Engineer: The target is a bacterial polymerase nucleotidyl transferase domain-containing protein: MNIEEIKQKITPILIKYGVKRAAVFGSVARKEAGPDSDVDILVELDEPIGLFKFARLNYTLEDALGKKVDLVKSTALKPSFRINILKSAIYIYG

The starting antibody Fv, numbered sequentially along each chain, is: VH: QVQLVQSGAEVKKPGASVKVSCKASGYTFTNSFIHWVRQAPGQGLEWMGYIDLKFGIAKYNEKFKGKATMTSDTSASTAYMELSSLRSDDTAVYYCAREQPFYSNIFEYWGQGTTVTVSS VL: DIVMTQSPSTLSASVGDRVTITCKASQSISNQLAWYQQKPGKAPKLLISDADYLQSGVPSRFSGSGSGTEFTLTISSLQPDDFATYFCQQYYTVNKTFGQGTKLEIK

Here is the predicted structure of the unmutated complex.
């Protein structure tokens, strides 16, 4: 599954959940993903999202893509680690 | 080299409007959120809102809804903030500021500020 | 809105002093706090993000600490260039709020 397919499938969901920005990172972003690879998605939010709503977002994205999604909040990453992730990340929303 | 250059100082009478500009250079304009922050004389900083430059969608501090209107012109790499129905307590320096994507809405780059003076 | 309260409002100190400025949030903001320095007639300058992450080009005598509701900015050995007003800012919620400022003056 390529980046444009991912973007098309999940953009309506990101809008519904009020996501400010989103990017794909990891093996999918580096074009190294196999058939079994997770889709790594970094999201930025304007305000905290409760644990239940965040889990529902993750699950909804997985359902839309038919793949496991590793959903990561930008605020959960230390700045140095975030910089490394963003080197290969591909913006899909925001 | 990211730069934000704002329009010059304005002197207005109560009831008038003013439109402050913020021209961006040194990066892709449409991938940024431009924030507006004001500082009344001798006072602290007050966040007014931001505009998503790609989609032209603004989010306002509730205090400034109806007072401020944020717009953008992608072809000119410029963000605007218009203040309506000016009062003397709108006298302040108005800053535009840019956040970096995914860096938690912190303001690394600031314009030089635009002084708006509202006096009878 | 989250109220950010700084203390002290004004601080007089000498070159070489160790100074500490505190910032208290009205509710937990996790580590989502920034510190800014502002000199008269200038825009604020970002010093620290994520409560303790020093920005590039900021002298190492500046440090930040705290999480939740209480945060501190420390200058380990005050230099002439450090006399300014300092603001904390929370970015935990949509409506970003700043502390009222701490003016650091030369004694």
């Amino acid at each position: 599954m390529n980046i444009e397919e991912i973007k098309q499938k999940i953009t309506p969901i990101l809008i519904k959940y009020g996501v400010k920005r989103a990017a794909v990172f990891g093996s999918v972003a580096r074009k190294e993903a196999g058939p079994d690879s997770d889709v790594d998605i970094l999201v930025e939010l304007d305000e905290p999202i409760g644990l239940f709503k965040f889990a529902r977002l993750n699950y909804t994205l997985e359902d839309a893509l038919g793949k496991k999604v590793d959903l990561v909040k930008s605020t959960a990453l230390k700045p140095s680690f975030r910089i490394n992730i963003l080197k290969s990340a591909i913006y899909i929303y925001g | 080299q990211v730069q934000l250059v704002q329009s010059g100082a304005e002197v207005k009478k109560p009831g008038a409007s003013v439109k402050v500009s913020c021209k961006a250079s040194g990066y892709t304009f449409t991938n940024s959120f431009i924030h507006w922050v004001r500082q009344a004389p001798g006072q602290g900083l007050e966040w007014m809102g931001y505009i998503d430059l790609k989609f032209g969608i603004a989010k306002y501090n509730e205090k400034f809804k109806g007072k401020a209107t944020m717009t953008s012109d992608t072809s000119a790499s410029t963000a605007y903030m218009e203040l309506s129905s000016l009062r003397s307590d709108d006298t302040a320096v108005y800053y535009c500021a840019r956040e970096q994507p995914f860096y938690s809405n912190i303001f690394e780059y600031w314009g030089q500020g635009t002084t708006v003076t509202v006096s009878s | 809105d989250i109220v950010m309260t700084q203390s002290p409002s004004t601080l007089s100190a000498s070159v070489g002093d160790r100074v500490t400025i505190t910032c208290k949030a009205s509710q937990s903001i996790s580590n989502q706090l920034a510190w800014y320095q502002q000199k008269p007639g200038k825009a604020p300058k970002l010093l620290i993000s994520d409560a303790d992450y020093l920005q590039s080009g900021v002298p190492s005598r500046f440090s930040g600490s705290g999480s939740g509701t209480e945060f501190t900015l420390t200058i380990s050995s005050l230099q002439p260039d450090d006399f300014a007003t300092y603001f904390c800012q929370q970015y935990y919620t949509v409506n970003k709020t700043f502390g009222q400022g701490t003016k650091l003056e030369i004694k």

Analyst: Every structure and binding effect discussed here is computed, not measured.

Engineer: With glutamine in place of heavy-chain Tyr103, should we expect the binder to improve?

Analyst: No, expect no meaningful difference. The tyrosine rests against target Arg82, Ile83 and Leu86, which glutamine only grazes, so that ring's packing appears dispensable. We keep the starting design.

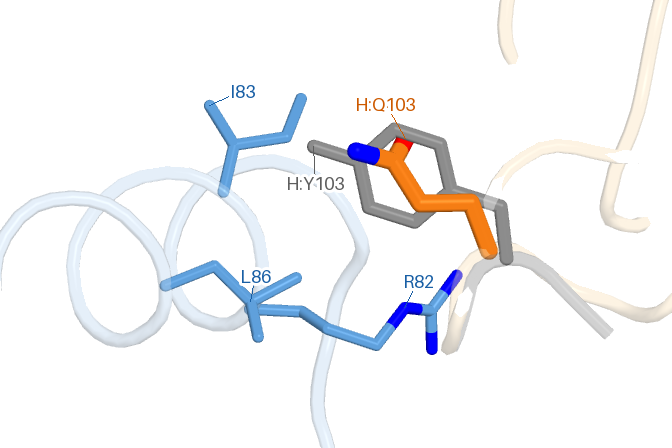
Glutamine in place of heavy-chain Tyr103, with the old side chain gray, the new one orange, and target Arg82, Ile83 and Leu86 blue. Throughout, dashed lines are the polar contacts of just the one model drawn; the text goes by what most predictions agree on, which may be fewer bonds.

Engineer: If we put glutamine in place of heavy-chain Phe33, do we lose affinity?

Analyst: Yes, predicted affinity falls. Phenylalanine lies against target Lys20 and Arg21, and the variant has no reliable modelled placement. A flexible amide probably supports those long side chains less well than a flat ring.

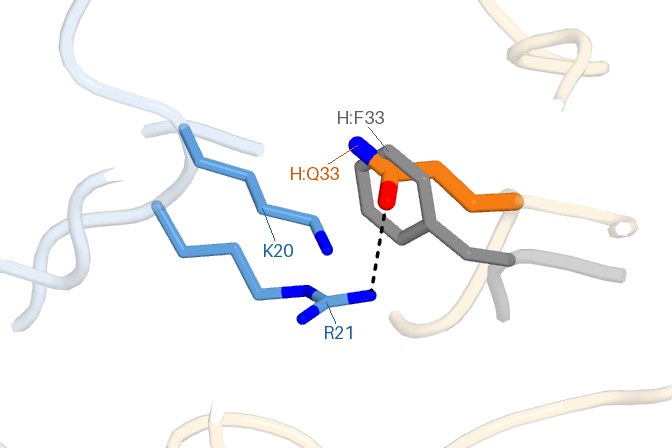
Glutamine in place of heavy-chain Phe33, with target Lys20 and Arg21.

Engineer: Gain, loss or no change from arginine in place of both heavy-chain Lys59 and Phe102?

Analyst: A large predicted loss. Lys59 forms a salt bridge with target Asp46, while Phe102 nestles among target residues including Ala23, Leu42, Leu86 and Tyr91. The variant cannot be placed confidently. Burying a charge in that largely nonpolar pocket is a plausible cause, but the two changes are not separated.

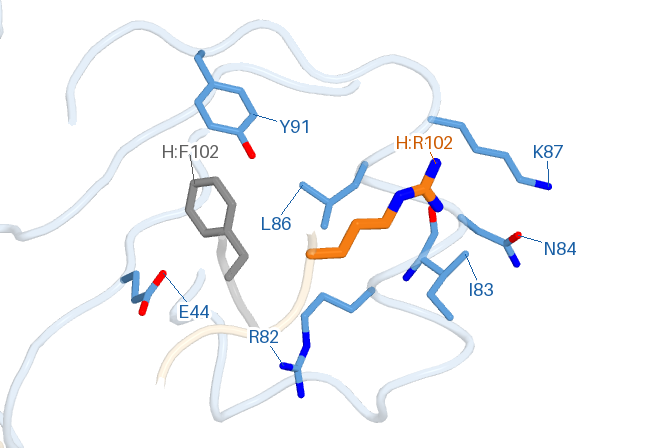
Arginine in place of heavy-chain Phe102, overlaid on the earlier pose, with target residues including Glu44, Leu86 and Tyr91.

Engineer: Evaluate glycine in place of heavy-chain Ser104: better binder, worse binder, or equivalent?

Analyst: A better binder, as modelled. Serine's hydrogen bond to target Arg82 disappears, and glycine merely brushes target Glu44, so the contacts do not explain the gain. Glycine may let CDR-H3 bend more comfortably. This becomes the best design so far.

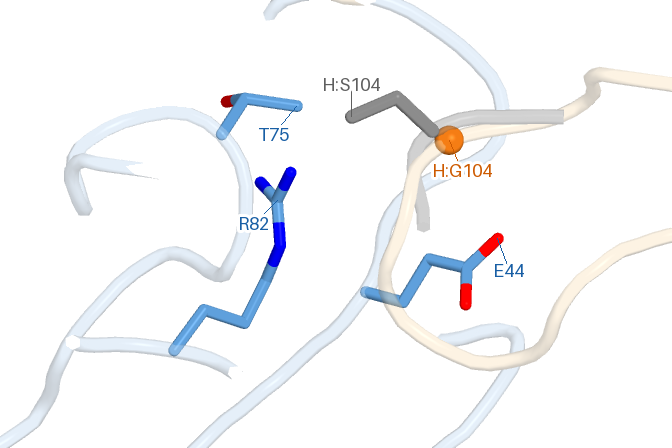
Glycine in place of heavy-chain Ser104, with target Glu44, Thr75 and Arg82.

Engineer: Is the variant with tyrosine in place of heavy-chain Phe33 and arginine in place of light-chain Val94 affinity-enhancing, affinity-reducing or neutral?

Analyst: It is predicted to enhance affinity, and both changes carry forward. Tyrosine preserves the ring against target Lys20 and Arg21. Arginine keeps valine's backbone hydrogen bond to target Asp46 and also reaches target Glu47, though heavy-chain Lys59 loses its salt bridge. Positive charge may suit that acidic loop, but neither change can take the credit alone.

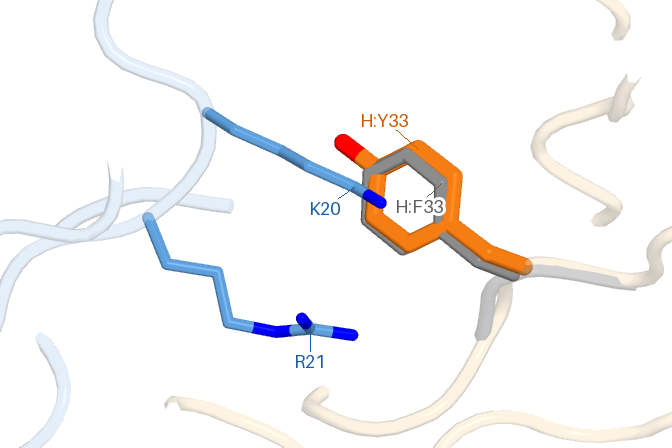
Tyrosine in place of heavy-chain Phe33, with target Lys20 and Arg21.

Engineer: How does asparagine in place of heavy-chain Phe102, with lysine in place of heavy-chain Asn105, rank against the best design so far?

Analyst: Far below it in predicted binding. Phe102 fills the pocket and Asn105 hydrogen-bonds to target Lys20 and Glu44, whereas the variant's placement is uncertain. Either a small polar group in the pocket or a positive charge beside target Lys20 could be responsible.

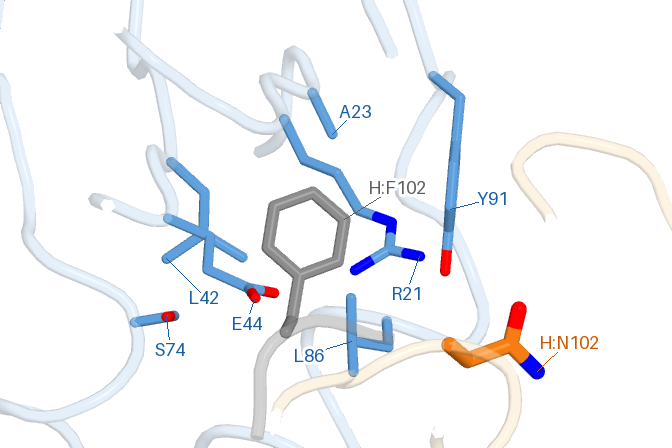
Asparagine in place of heavy-chain Phe102, overlaid on the earlier pose, with target residues including Ala23, Leu42, Leu86 and Tyr91.

Engineer: Should we expect improvement from glycine in place of heavy-chain Lys59?

Analyst: No, expect a steep decline. Lysine now only skims target Asp46, and glycine makes no lasting contact. However, heavy-chain Tyr50 stops packing against target Lys20 and Asp46, which suggests that the side chain at 59 helps hold CDR-H2 in shape.

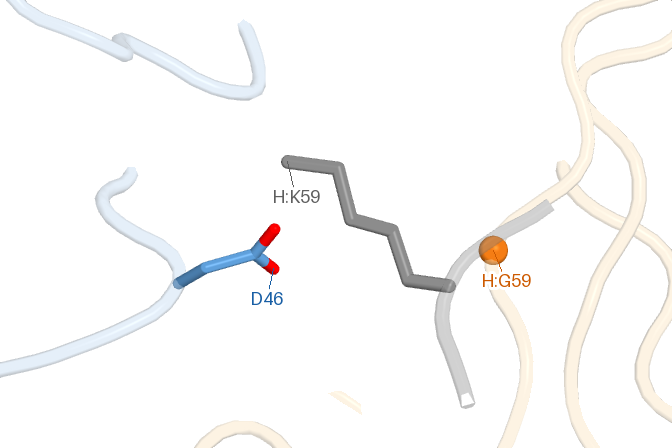
Glycine in place of heavy-chain Lys59, with target Asp46.

Engineer: Do we lose affinity with leucine in place of heavy-chain Phe102?

Analyst: No, predicted affinity is kept. Leucine covers less of the pocket but still meets target Arg21, Leu42, Val43, Glu44 and Leu86, and retains the backbone hydrogen bond to Glu44. Nearby polar contacts rearrange. A smaller hydrophobic side chain seems sufficient, but without a gain Phe102 stays.

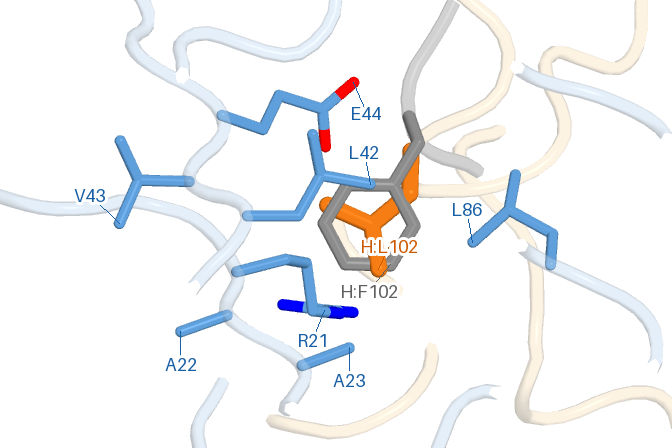
Leucine in place of heavy-chain Phe102, with target residues including Leu42, Val43, Glu44 and Leu86.

Engineer: Gain, loss or no change from tryptophan in place of heavy-chain Asn105 and leucine in place of light-chain Tyr53?

Analyst: A large computed loss. Tryptophan still hydrogen-bonds to target Glu44, but trades the bond to target Lys20 for packing against Lys20 and Asp46. Leucine holds target Pro79 and lets go of Ile83. Bulk in a charged patch may hurt, as may the reduced cover on the helix.

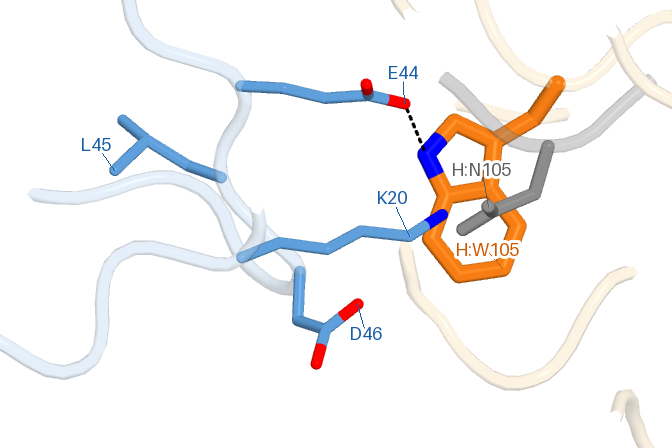
Tryptophan in place of heavy-chain Asn105, with target Lys20, Glu44, Leu45 and Asp46.

Engineer: Is the binder better, worse or equivalent with lysine in place of heavy-chain Tyr50?

Analyst: Far worse, by prediction. Tyrosine lies against target Lys20 and Asp46 and hydrogen-bonds to the latter. Lysine makes a salt bridge with Asp46 but sits near the positive Lys20. Repulsion and lost ring packing probably outweigh the new pairing.

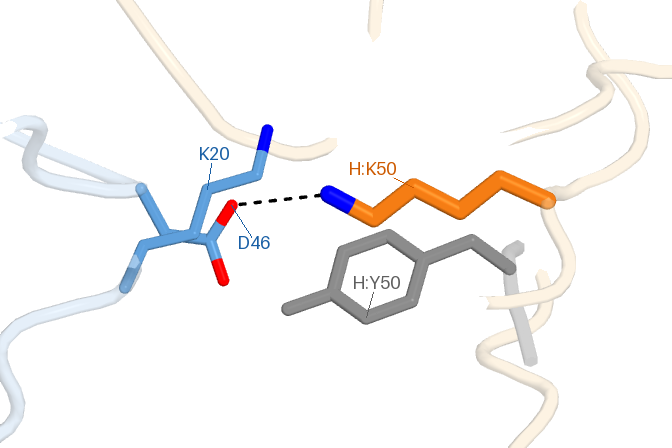
Lysine in place of heavy-chain Tyr50, with target Lys20 and Asp46.

Engineer: Classify lysine in place of heavy-chain Glu99: affinity-enhancing, affinity-reducing or neutral?

Analyst: Strongly affinity-reducing in the prediction. Glutamate forms salt bridges with target Lys20 and Arg21, despite lying close to target Glu44. No dependable arrangement emerges with lysine, which those two basic residues likely repel.

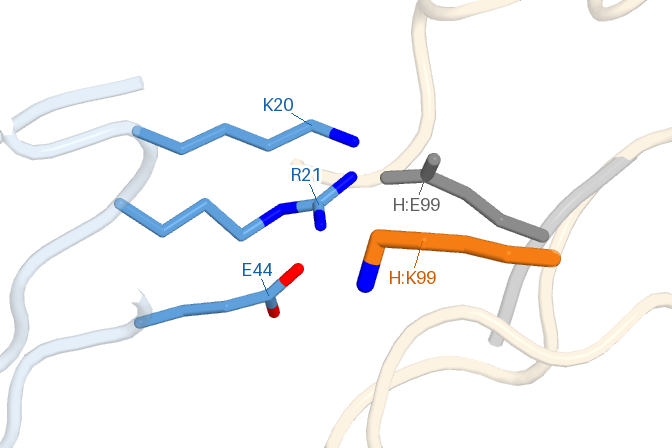
Lysine in place of heavy-chain Glu99, overlaid on the earlier pose, with target Lys20, Arg21 and Glu44.

Engineer: Where does aspartate in place of heavy-chain Glu99 rank against the best design so far?

Analyst: Above it in predicted binding, so the change is kept. The shorter side chain gives up both salt bridges and has no steady target contact. Meanwhile, heavy-chain Tyr33 gains a hydrogen bond to target Glu44, and heavy-chain Asp52 pairs with target Arg21. Drawing the negative charge back from Glu44 may ease repulsion and let these neighbours engage.

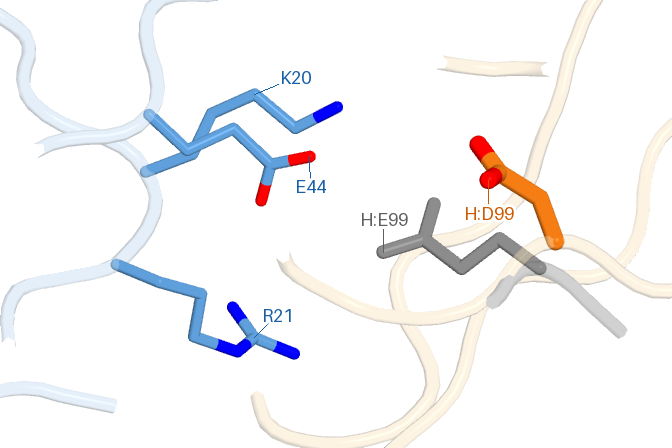
Aspartate in place of heavy-chain Glu99, with target Lys20, Arg21 and Glu44.

Engineer: Would tryptophan in place of heavy-chain Phe55 be expected to improve the binder?

Analyst: No, expect a decline. Phenylalanine touches target Tyr93 and Gly94, while tryptophan keeps only Gly94, and neighbouring heavy-chain Lys54 loses its packing against target Arg21. The larger ring probably fits less well beside the target's C-terminal end.

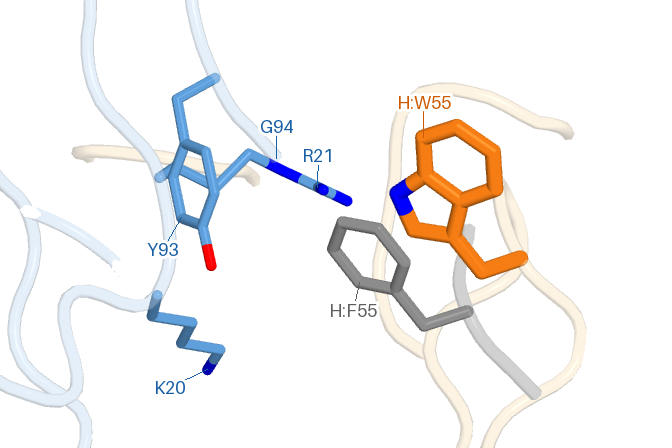
Tryptophan in place of heavy-chain Phe55, with target Lys20, Arg21, Tyr93 and Gly94.

Engineer: Does tyrosine in place of light-chain Gln32 cost affinity?

Analyst: Yes, modelled affinity falls sharply. Tyrosine keeps glutamine's packing against target Thr75 and adds a hydrogen bond, so local contacts do not explain it. Heavy-chain Lys54, Phe55 and Pro101 lose packing against target Arg21, Tyr93 and Tyr91, respectively, suggesting that the ring shifts how the antibody sits.

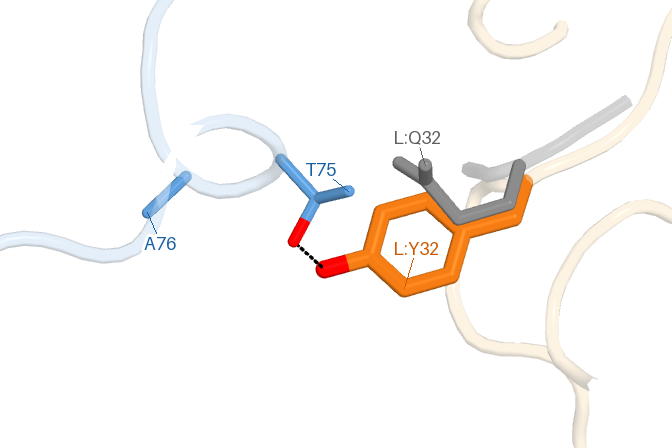
Tyrosine in place of light-chain Gln32, with target Thr75 and Ala76.

Engineer: Gain, loss or no change from lysine in place of light-chain Asn31 and tryptophan in place of light-chain Tyr53?

Analyst: Essentially no change is predicted, and neither is adopted. Neither residue at 31 steadily contacts the target. Tryptophan extends tyrosine's contact with target Pro79 to Ser80, with no apparent benefit in this pairing.

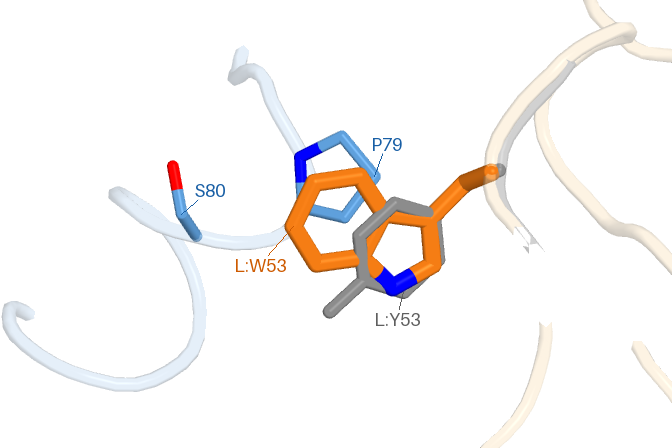
Tryptophan in place of light-chain Tyr53, with target Pro79 and Ser80.

Engineer: Which design is best overall?

Analyst: The one with heavy-chain Tyr33, Asp99 and Gly104 and light-chain Arg94, which has a confidently modelled interface and is predicted to bind far better than the start: VH: QVQLVQSGAEVKKPGASVKVSCKASGYTFTNSYIHWVRQAPGQGLEWMGYIDLKFGIAKYNEKFKGKATMTSDTSASTAYMELSSLRSDDTAVYYCARDQPFYGNIFEYWGQGTTVTVSS VL: DIVMTQSPSTLSASVGDRVTITCKASQSISNQLAWYQQKPGKAPKLLISDADYLQSGVPSRFSGSGSGTEFTLTISSLQPDDFATYFCQQYYTRNKTFGQGTKLEIK

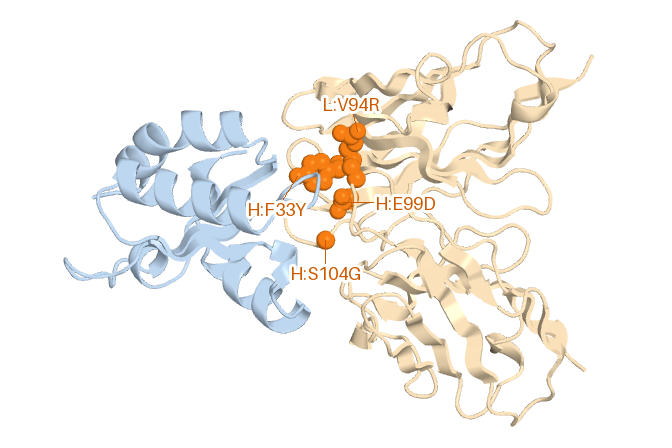
The final complex, with the target pale blue, the binder pale orange and side chains that differ from the start as orange spheres.

Engineer: What does this target want from a binder?

Analyst: The predictions favor phenylalanine or leucine at heavy-chain 102, in the pocket around target Leu42 and Leu86. They favor aromatic rings at heavy-chain 33 and 50 against target Lys20 and its neighbours, with tyrosines able to hydrogen-bond to target Glu44 and Asp46. In CDR-H3, they prefer a short acid at 99 and glycine at 104. Arginine at light-chain 94 appears to suit the target's acidic loop, though its benefit is seen only together with heavy-chain Tyr33.

They argue against lysine at heavy-chain 50 or 99, glycine at heavy-chain 59, and extra bulk at heavy-chain 55 or light-chain 32. Paired changes also warn against polar or charged residues at heavy-chain 102. An added hydrogen bond or salt bridge does not ensure a predicted gain when packing is lost along with it.